Working through a minibinder against a DsrE family protein, one mutation at a time

The target is a DsrE family protein from Desulfovibrio (the sequence may be just one domain of it), and the binder is a 71-residue helical minibinder. Every structure and every binding outcome below was predicted by computation; nothing was measured.

Target sequence: MQPDTERQPEKLCIIWSSRDPEVARNLVFMYGGNALPKGWWKEVTLVVWGPSQQMLAFDAATRKELSLLQERGVHIIACRACAERYNLTAVLEEMGLEVDYVGAFFTSVLKSPEWSSVTF
Starting binder sequence: QSRAERIAYLHRLIEAAIEVAEERGITFSEKAVERLERFAERGEPQSFINLAYYLIGGDEDLLQEILRRAQ

Predicted complex (target, then binder):
Amino acid sequence: MQPDTERQPEKLCIIWSSRDPEVARNLVFMYGGNALPKGWWKEVTLVVWGPSQQMLAFDAATRKELSLLQERGVHIIACRACAERYNLTAVLEEMGLEVDYVGAFFTSVLKSPEWSSVTF
Amino acid sequence: QSRAERIAYLHRLIEAAIEVAEERGITFSEKAVERLERFAERGEPQSFINLAYYLIGGDEDLLQEILRRAQ
Repeated sequence: MQPDTERQPEKLCIIWSSRDPEVARNLVFMYGGNALPKGWWKEVTLVVWGPSQQMLAFDAATRKELSLLQERGVHIIACRACAERYNLTAVLEEMGLEVDYVGAFFTSVLKSPEWSSVTF
Repeated sequence: QSRAERIAYLHRLIEAAIEVAEERGITFSEKAVERLERFAERGEPQSFINLAYYLIGGDEDLLQEILRRAQ
């Protein structure tokens, strides 16, 4: 069986939705934190979309790990629609995060041969 | 409870939060205080509490002291 190697996306979009700290530590921050330094991806965007916003807002250790991803070049966006539903827009903006509507962006990711996506 | 009572309570919470934060060496930015005041005026208690709790470092003991002072 021949894999489809003709489409080798260079960009990764990680959707982080889970509020489970083990998912954050062992999947999101571990893979997301290695993706650029290891040269696995040319660009990584992390979208904080869903219950993960509640964990991020109120857990300092999680915020510290997220800062490390930013230092490694990961671009981070928090979903504004979820932030509005959770009443966390002000918190996320006070943290200095980009808070924006992400539906159109994610749709472009799903339709683009330049991107892969994974949801945790 | 009425909107006016909720707004008045949230304003007392702002004063208490600033007092407790200053005792612990935490200074809220002018922008953060303006956001708290706006939430209080609009009667948006969940947005207010989430922001206040974040600003005091997610410290449950500090939150309880703030609530106690605002009663």

The starting design sat on the target mainly through its helices 2 and 3. The target's side of the site was mostly helical: A57, F58 and R63 in one stretch, Y86 and L88 on either side of the loop residue N87, then A90, V91, E93, E94 and M95. On the binder's helix 2, R35 made a salt bridge with target E93 and an H-bond to the backbone of A90, while F39 rested on A90. Helix 3 did most of the work. Q46 and S47 met N87, N50 lay against F58 and L88 and bonded to the backbone of Y86 and N87, and L51 covered A90, V91 and E94. Y53 sat on F58, Y54 reached R63, V91, E94 and M95, and L55 touched E94. So the site mixed greasy surface with acidic residues and exposed backbone. Each round below was built on the incumbent, meaning the best design up to that point.

1. The first round combined F39L on helix 2 with Y54F on helix 3. Predicted affinity increased, and the double mutant became the incumbent. F39 had rested on target A90, and L39 made only slight contact there. F54 kept all four of the tyrosine's neighbors: R63, V91, E94 and M95. Nearby, binder R35 gave up its H-bond to the backbone of A90 but now packed against E93. Losing a hydroxyl at 54 evidently cost no listed contact, probably because the aromatic ring does the work there. The two mutations came together, so the gain can't be assigned to either.

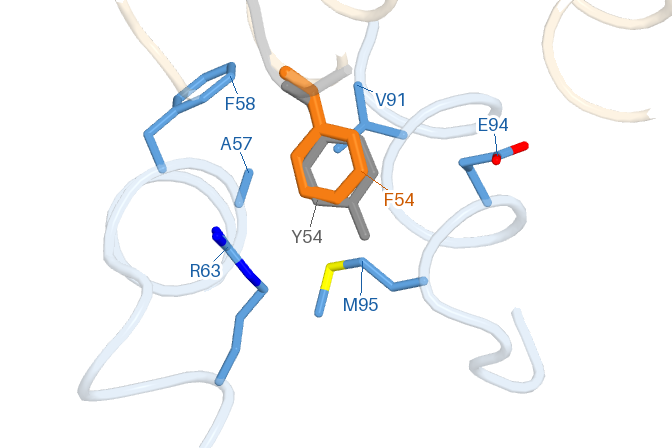
Close-up of Y54F, with the old side chain in gray, the new one in orange and target residues A57, F58, R63, V91, E94 and M95 in blue. In every panel, a dashed line is a polar contact in that particular model; only those that persist from model to model count as bonds in the text.

2. Next came Y53F, one position earlier on helix 3. Predicted affinity stayed about the same, so the incumbent stood. Y53 had packed on target F58, and F53 did exactly that too. The two side chains differ only by a hydroxyl, and the aromatic face that meets F58 is common to both, which likely explains the flat result.

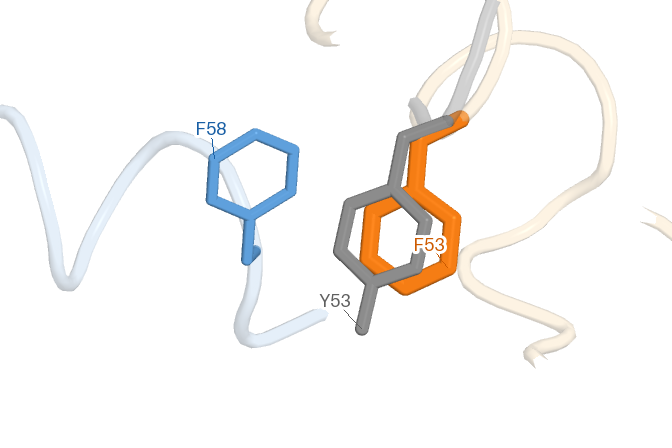
Close-up of Y53F beside target residue F58.

3. S47L put a large greasy side chain near the start of helix 3. Predicted affinity decreased sharply, and the mutation was dropped. S47 is a small residue beside the target's N87, close enough in some models to H-bond with it and in others only grazing it. With leucine there, the model no longer placed the binder with any confidence, so no new contacts can be read. The likeliest reason is size and polarity: leucine is much bulkier than serine and offers nothing to a polar asparagine.

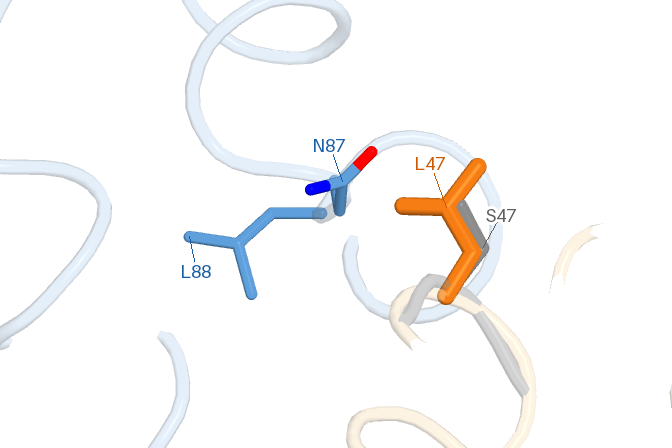
Close-up of S47L, laid onto the earlier design's pose, with target residues N87 and L88.

4. A32V enlarged a small residue on helix 2. The result was a decrease in predicted affinity, and the incumbent was kept. A32 only grazed target E94, and V32 did no more than that. The visible change was next door, where binder R35 lost its packing on E93. Valine's extra bulk may have disturbed that neighborhood while giving an acidic residue nothing useful, though the contact change is small.

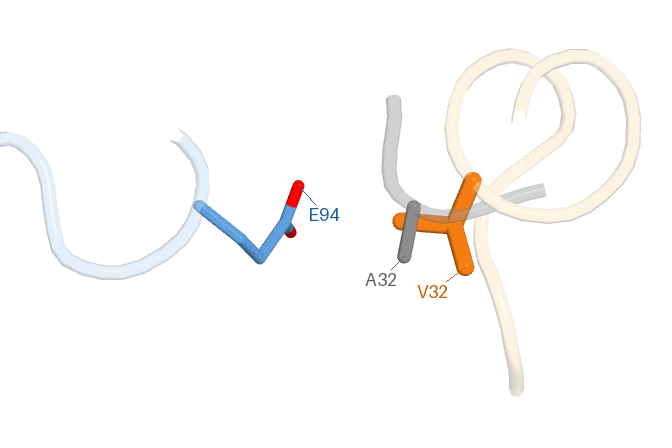
Close-up of A32V beside target residue E94.

5. I14L swapped one greasy residue for another on helix 1. Predicted affinity increased, and this design took over as the incumbent, now carrying F39L, Y54F and I14L. Neither I14 nor L14 had a steady contact with the target, and no interface contact changed. Any benefit would have to come indirectly, perhaps through how the binder's own helices pack, but the contacts don't show it.

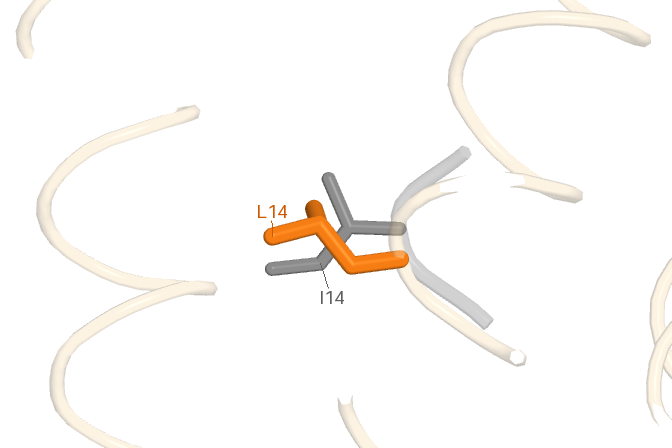
Close-up of I14L, where no target residue is close enough to be drawn.

6. A70G changed the next-to-last residue, on helix 4. Predicted affinity was essentially unchanged, and the mutation was not carried forward. Neither alanine nor glycine touched the target steadily. Glycine generally makes helices more flexible, but this close to the chain's end, and away from the interface, that seems to have mattered little.

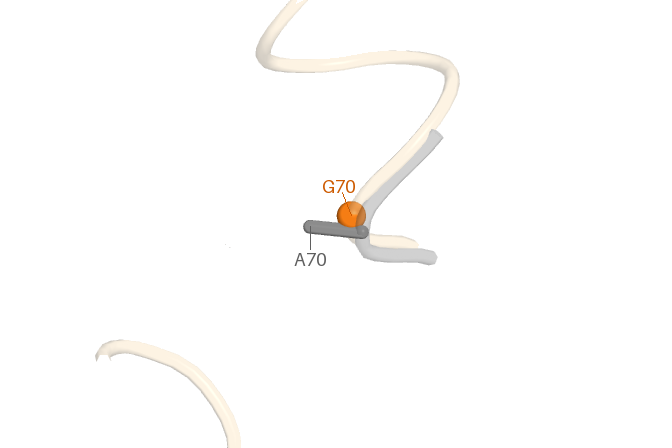
Close-up of A70G, where no target residue is close enough to be drawn.

7. This round paired L39Y on helix 2 with L51M on helix 3. Predicted affinity fell a long way, and the incumbent stayed. Y39 only skimmed target A90, just as L39 had. M51 kept A90 and V91 but lost E94. The damage spread further, with binder R35 no longer packing on E93 and L55 no longer packing on E94. Tyrosine is larger and more polar than leucine, which may suit small, greasy A90 poorly, but the pair was never split, so the blame can't be assigned.

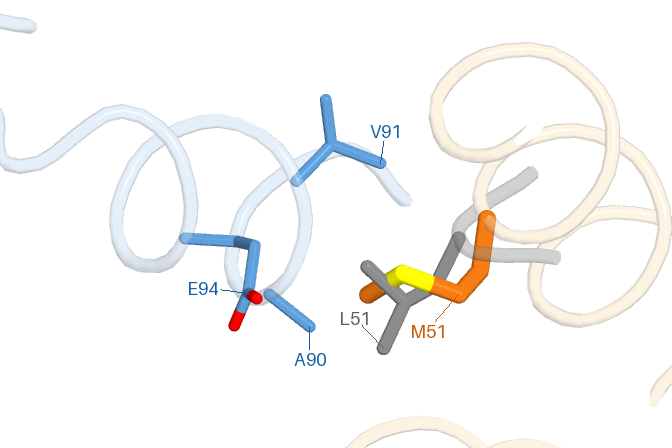
Close-up of L51M, with target residues A90, V91 and E94.

8. F54K replaced the aromatic ring in the middle of the helix 3 contact with a positive charge. Predicted affinity dropped sharply, and the incumbent held. F54 had packed on R63, V91, E94 and M95. With K54 the model gave no reliable placement, so its contacts are unknown. Lysine might have been expected to pair with E94, but it also brings a positive charge near R63 and gives up the ring that covered V91 and M95. That loss is the more plausible reason.

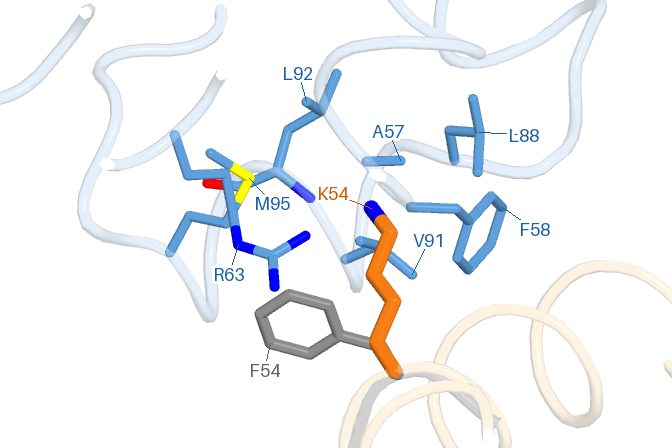
Close-up of F54K, laid onto the earlier design's pose, with target residues A57, F58, R63, L88, V91, L92 and M95.

9. S47A and F54Y were tried together, both on helix 3. There was no clear change in predicted affinity, and the incumbent remained. S47 had H-bonded to target N87, whereas A47 merely brushed it. Y54 held the same four neighbors as F54, and binder R35 gained a salt bridge with E93. Alanine is as compact as serine, and tyrosine keeps the ring, so both positions retained their basic shape. Offsetting effects can't be ruled out.

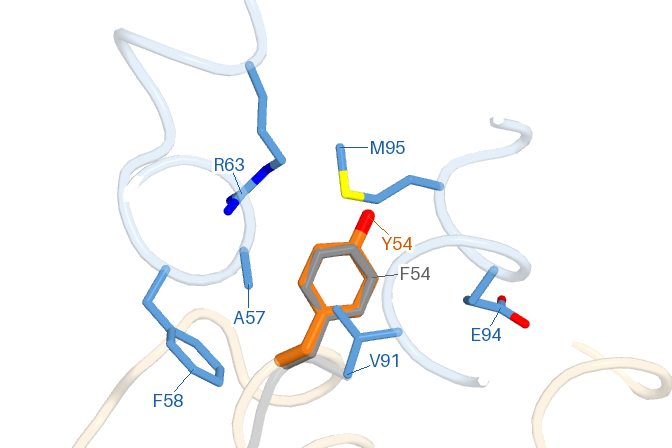
Close-up of F54Y, with target residues A57, F58, R63, V91, E94 and M95.

10. R24N on helix 1 came with P45V at the start of helix 3. Predicted affinity held about level, and neither mutation was kept. None of the old or new side chains had a steady contact with the target. Binder R35 did gain a salt bridge with E93, yet the prediction didn't improve. With both positions off the interface, a small effect is unsurprising, and one extra contact in a model is evidently no guarantee of a better design.

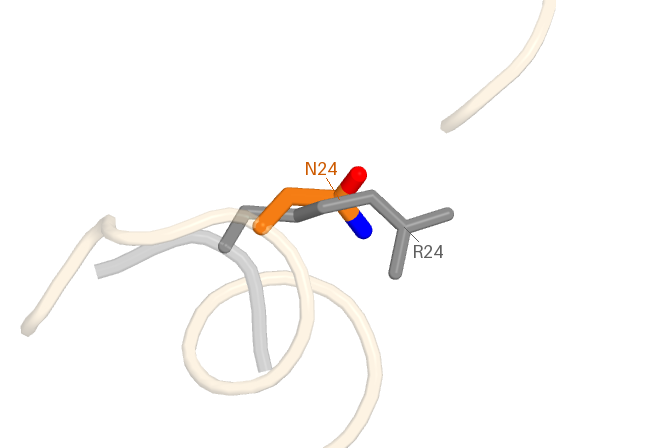
Close-up of R24N, where no target residue is close enough to be drawn.

11. A4P put a proline near the beginning of helix 1. Predicted affinity barely moved, and the incumbent stayed in place. Position 4 had no steady target contact with either residue. Proline often breaks a helix in its middle but is better tolerated in the first turn, which fits the quiet result.

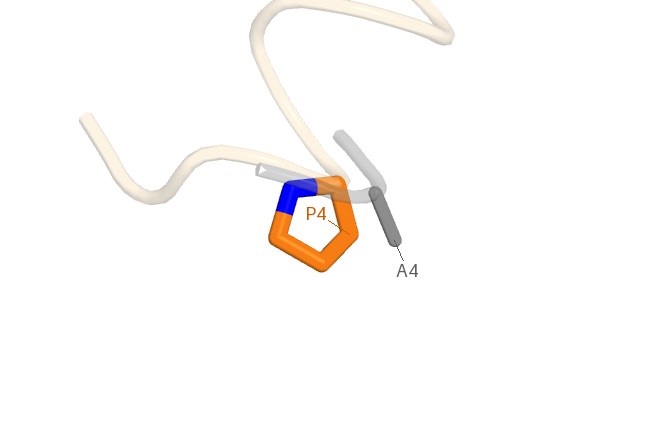
Close-up of A4P, where no target residue is close enough to be drawn.

12. R38K exchanged one positive residue for another on helix 2. Predicted affinity was again about the same, so the incumbent was unchanged. R38 had no steady contact with the target, and neither did K38. The charge was preserved and the interface wasn't involved, so there was little to gain or lose.

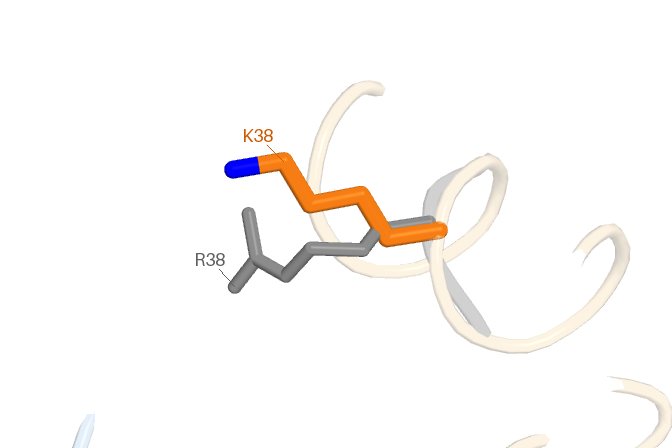
Close-up of R38K, where no target residue is close enough to be drawn.

13. S29H, in the loop before helix 2, was combined with L51M. Predicted affinity decreased by a large margin, and the pair was rejected. On contacts alone this looks odd: S29 had only grazed target E94, while H29 H-bonded to it, and M51 still packed on A90, V91 and E94. Methionine is more flexible than leucine, which may have weakened the packing, but the contacts don't account for so large a drop.

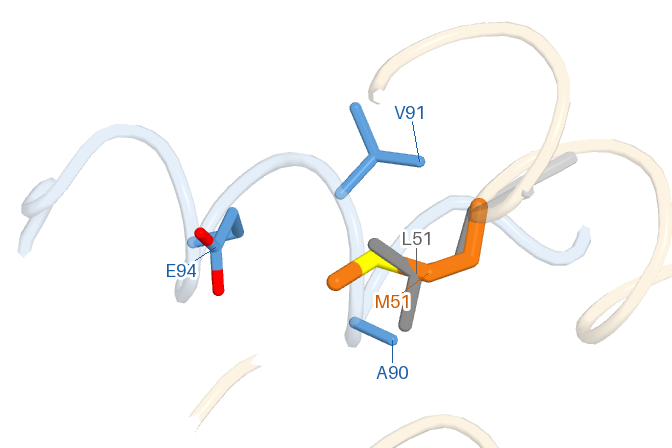
Close-up of L51M, with target residues A90, V91 and E94.

14. Y53V and F54I removed two neighboring aromatic rings from helix 3 at once. Predicted affinity decreased greatly, and the incumbent survived. V53 still packed on F58. I54, however, touched only F58 and V91, losing R63, E94 and M95, and binder N50 lost its H-bond to the backbone of Y86. Both new side chains are greasy but smaller and not aromatic, so greasiness alone was apparently not enough. Which of the two hurt more is unknown.

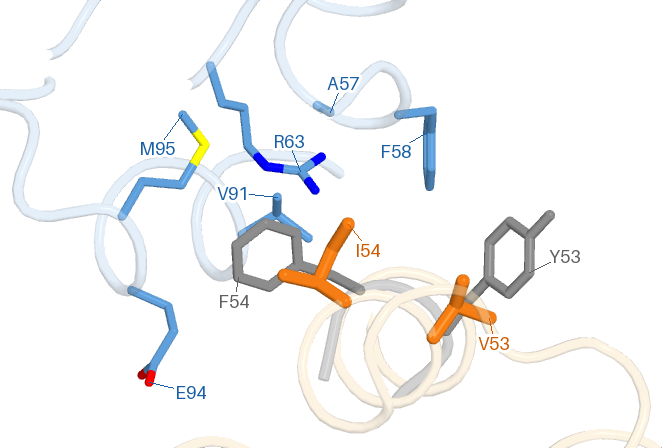
Close-up of F54I and Y53V, with target residues A57, F58, R63, V91, E94 and M95.

15. L51M returned, this time with F54H. Predicted affinity decreased, though less severely than in the previous round, and the incumbent stayed. M51 kept A90, V91 and E94. H54 packed on F58, V91 and M95 and H-bonded to the backbone of A57, but lost R63 and E94. Histidine is aromatic, yet smaller and more polar than phenylalanine, so it probably covered this patch less well. The share owed to L51M remains open.

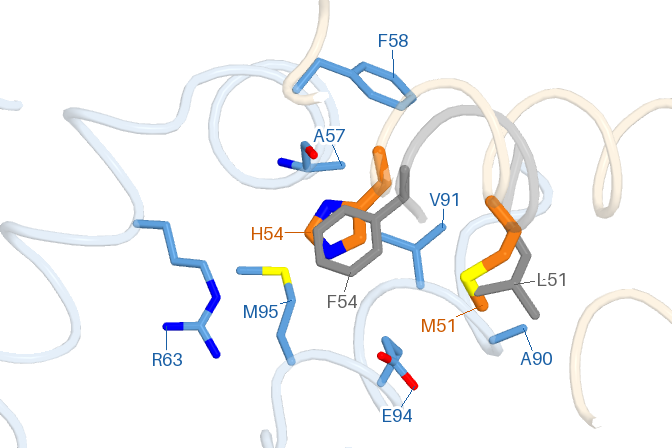
Close-up of F54H and L51M, with target residues A57, F58, R63, A90, V91, E94 and M95.

16. V33I added a little greasy bulk on helix 2. Predicted affinity stayed where it was, and the mutation was left out. Neither V33 nor I33 had a steady contact with the target. The two side chains are close in size and character, which fits the lack of response.

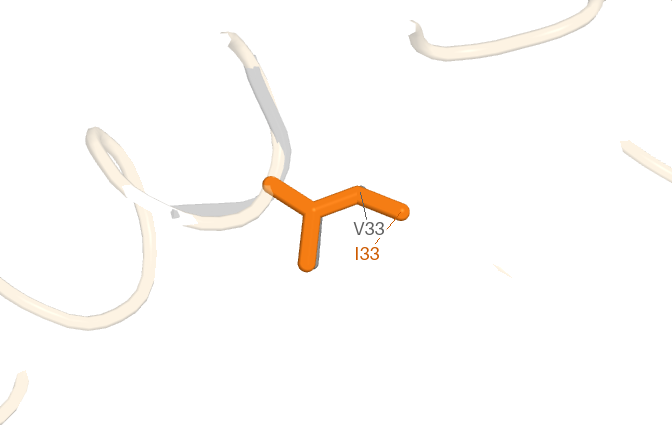
Close-up of V33I, where no target residue is close enough to be drawn.

17. Y53F was tried a second time on the same incumbent as the rounds just before it, which by now included I14L. Predicted affinity once more came out about the same, and nothing was carried forward. F53 packed on target F58 as Y53 had. The repeat supports the earlier reading that the ring matters here more than the hydroxyl.

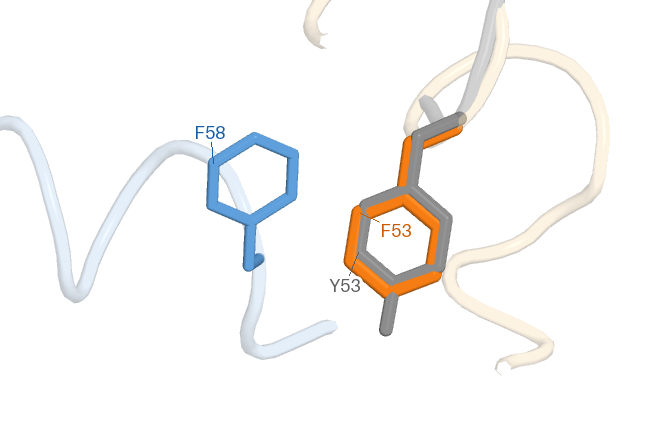
Close-up of Y53F beside target residue F58.

The best design overall was therefore the one from round 5, with F39L, Y54F and I14L. Its predicted affinity was far higher than the starting design's, and its interface was modelled with confidence.

Final binder sequence: QSRAERIAYLHRLLEAAIEVAEERGITFSEKAVERLERLAERGEPQSFINLAYFLIGGDEDLLQEILRRAQ

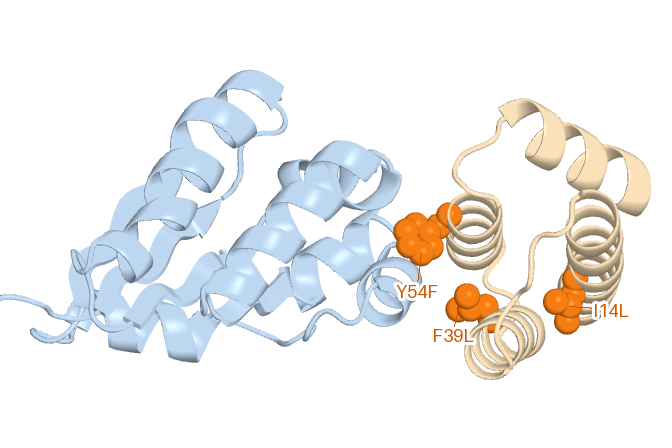
The whole final complex, with the target in pale blue, the binder in pale orange and the side chains that differ from the start as orange spheres.

What does this target want from a binder? The predictions favor a helix 3 that carries most of the interface. Position 54 calls for a large aromatic side chain over R63, V91, E94 and M95: phenylalanine and tyrosine both served, lysine failed on its own, and isoleucine and histidine appeared only in losing pairs. Position 53 accepts either tyrosine or phenylalanine against F58, while valine was seen only in a losing pair. Position 47, beside N87, should stay small; serine and alanine looked acceptable, and leucine did not. Leucine is the safer choice at 51, over A90, V91 and E94, since methionine was in three losing pairs, though never tested alone.

On helix 2, the predictions favor leucine at 39 near A90, with the caveat that it arrived alongside Y54F, and alanine rather than valine at 32. R35 faces the acidic E93 and E94, where a positive charge makes sense. It was never mutated, and neither were Q46, N50 and L55, so keeping them is a reasonable default, not a tested rule. N50 stands out for its H-bonds to the backbone of Y86 and N87. Away from the interface, most swaps did little, but I14L shows that a position without target contacts can still shift the prediction. The main things to avoid are bulk at 47, a charge at 54, and judging a mutation by a single gained contact.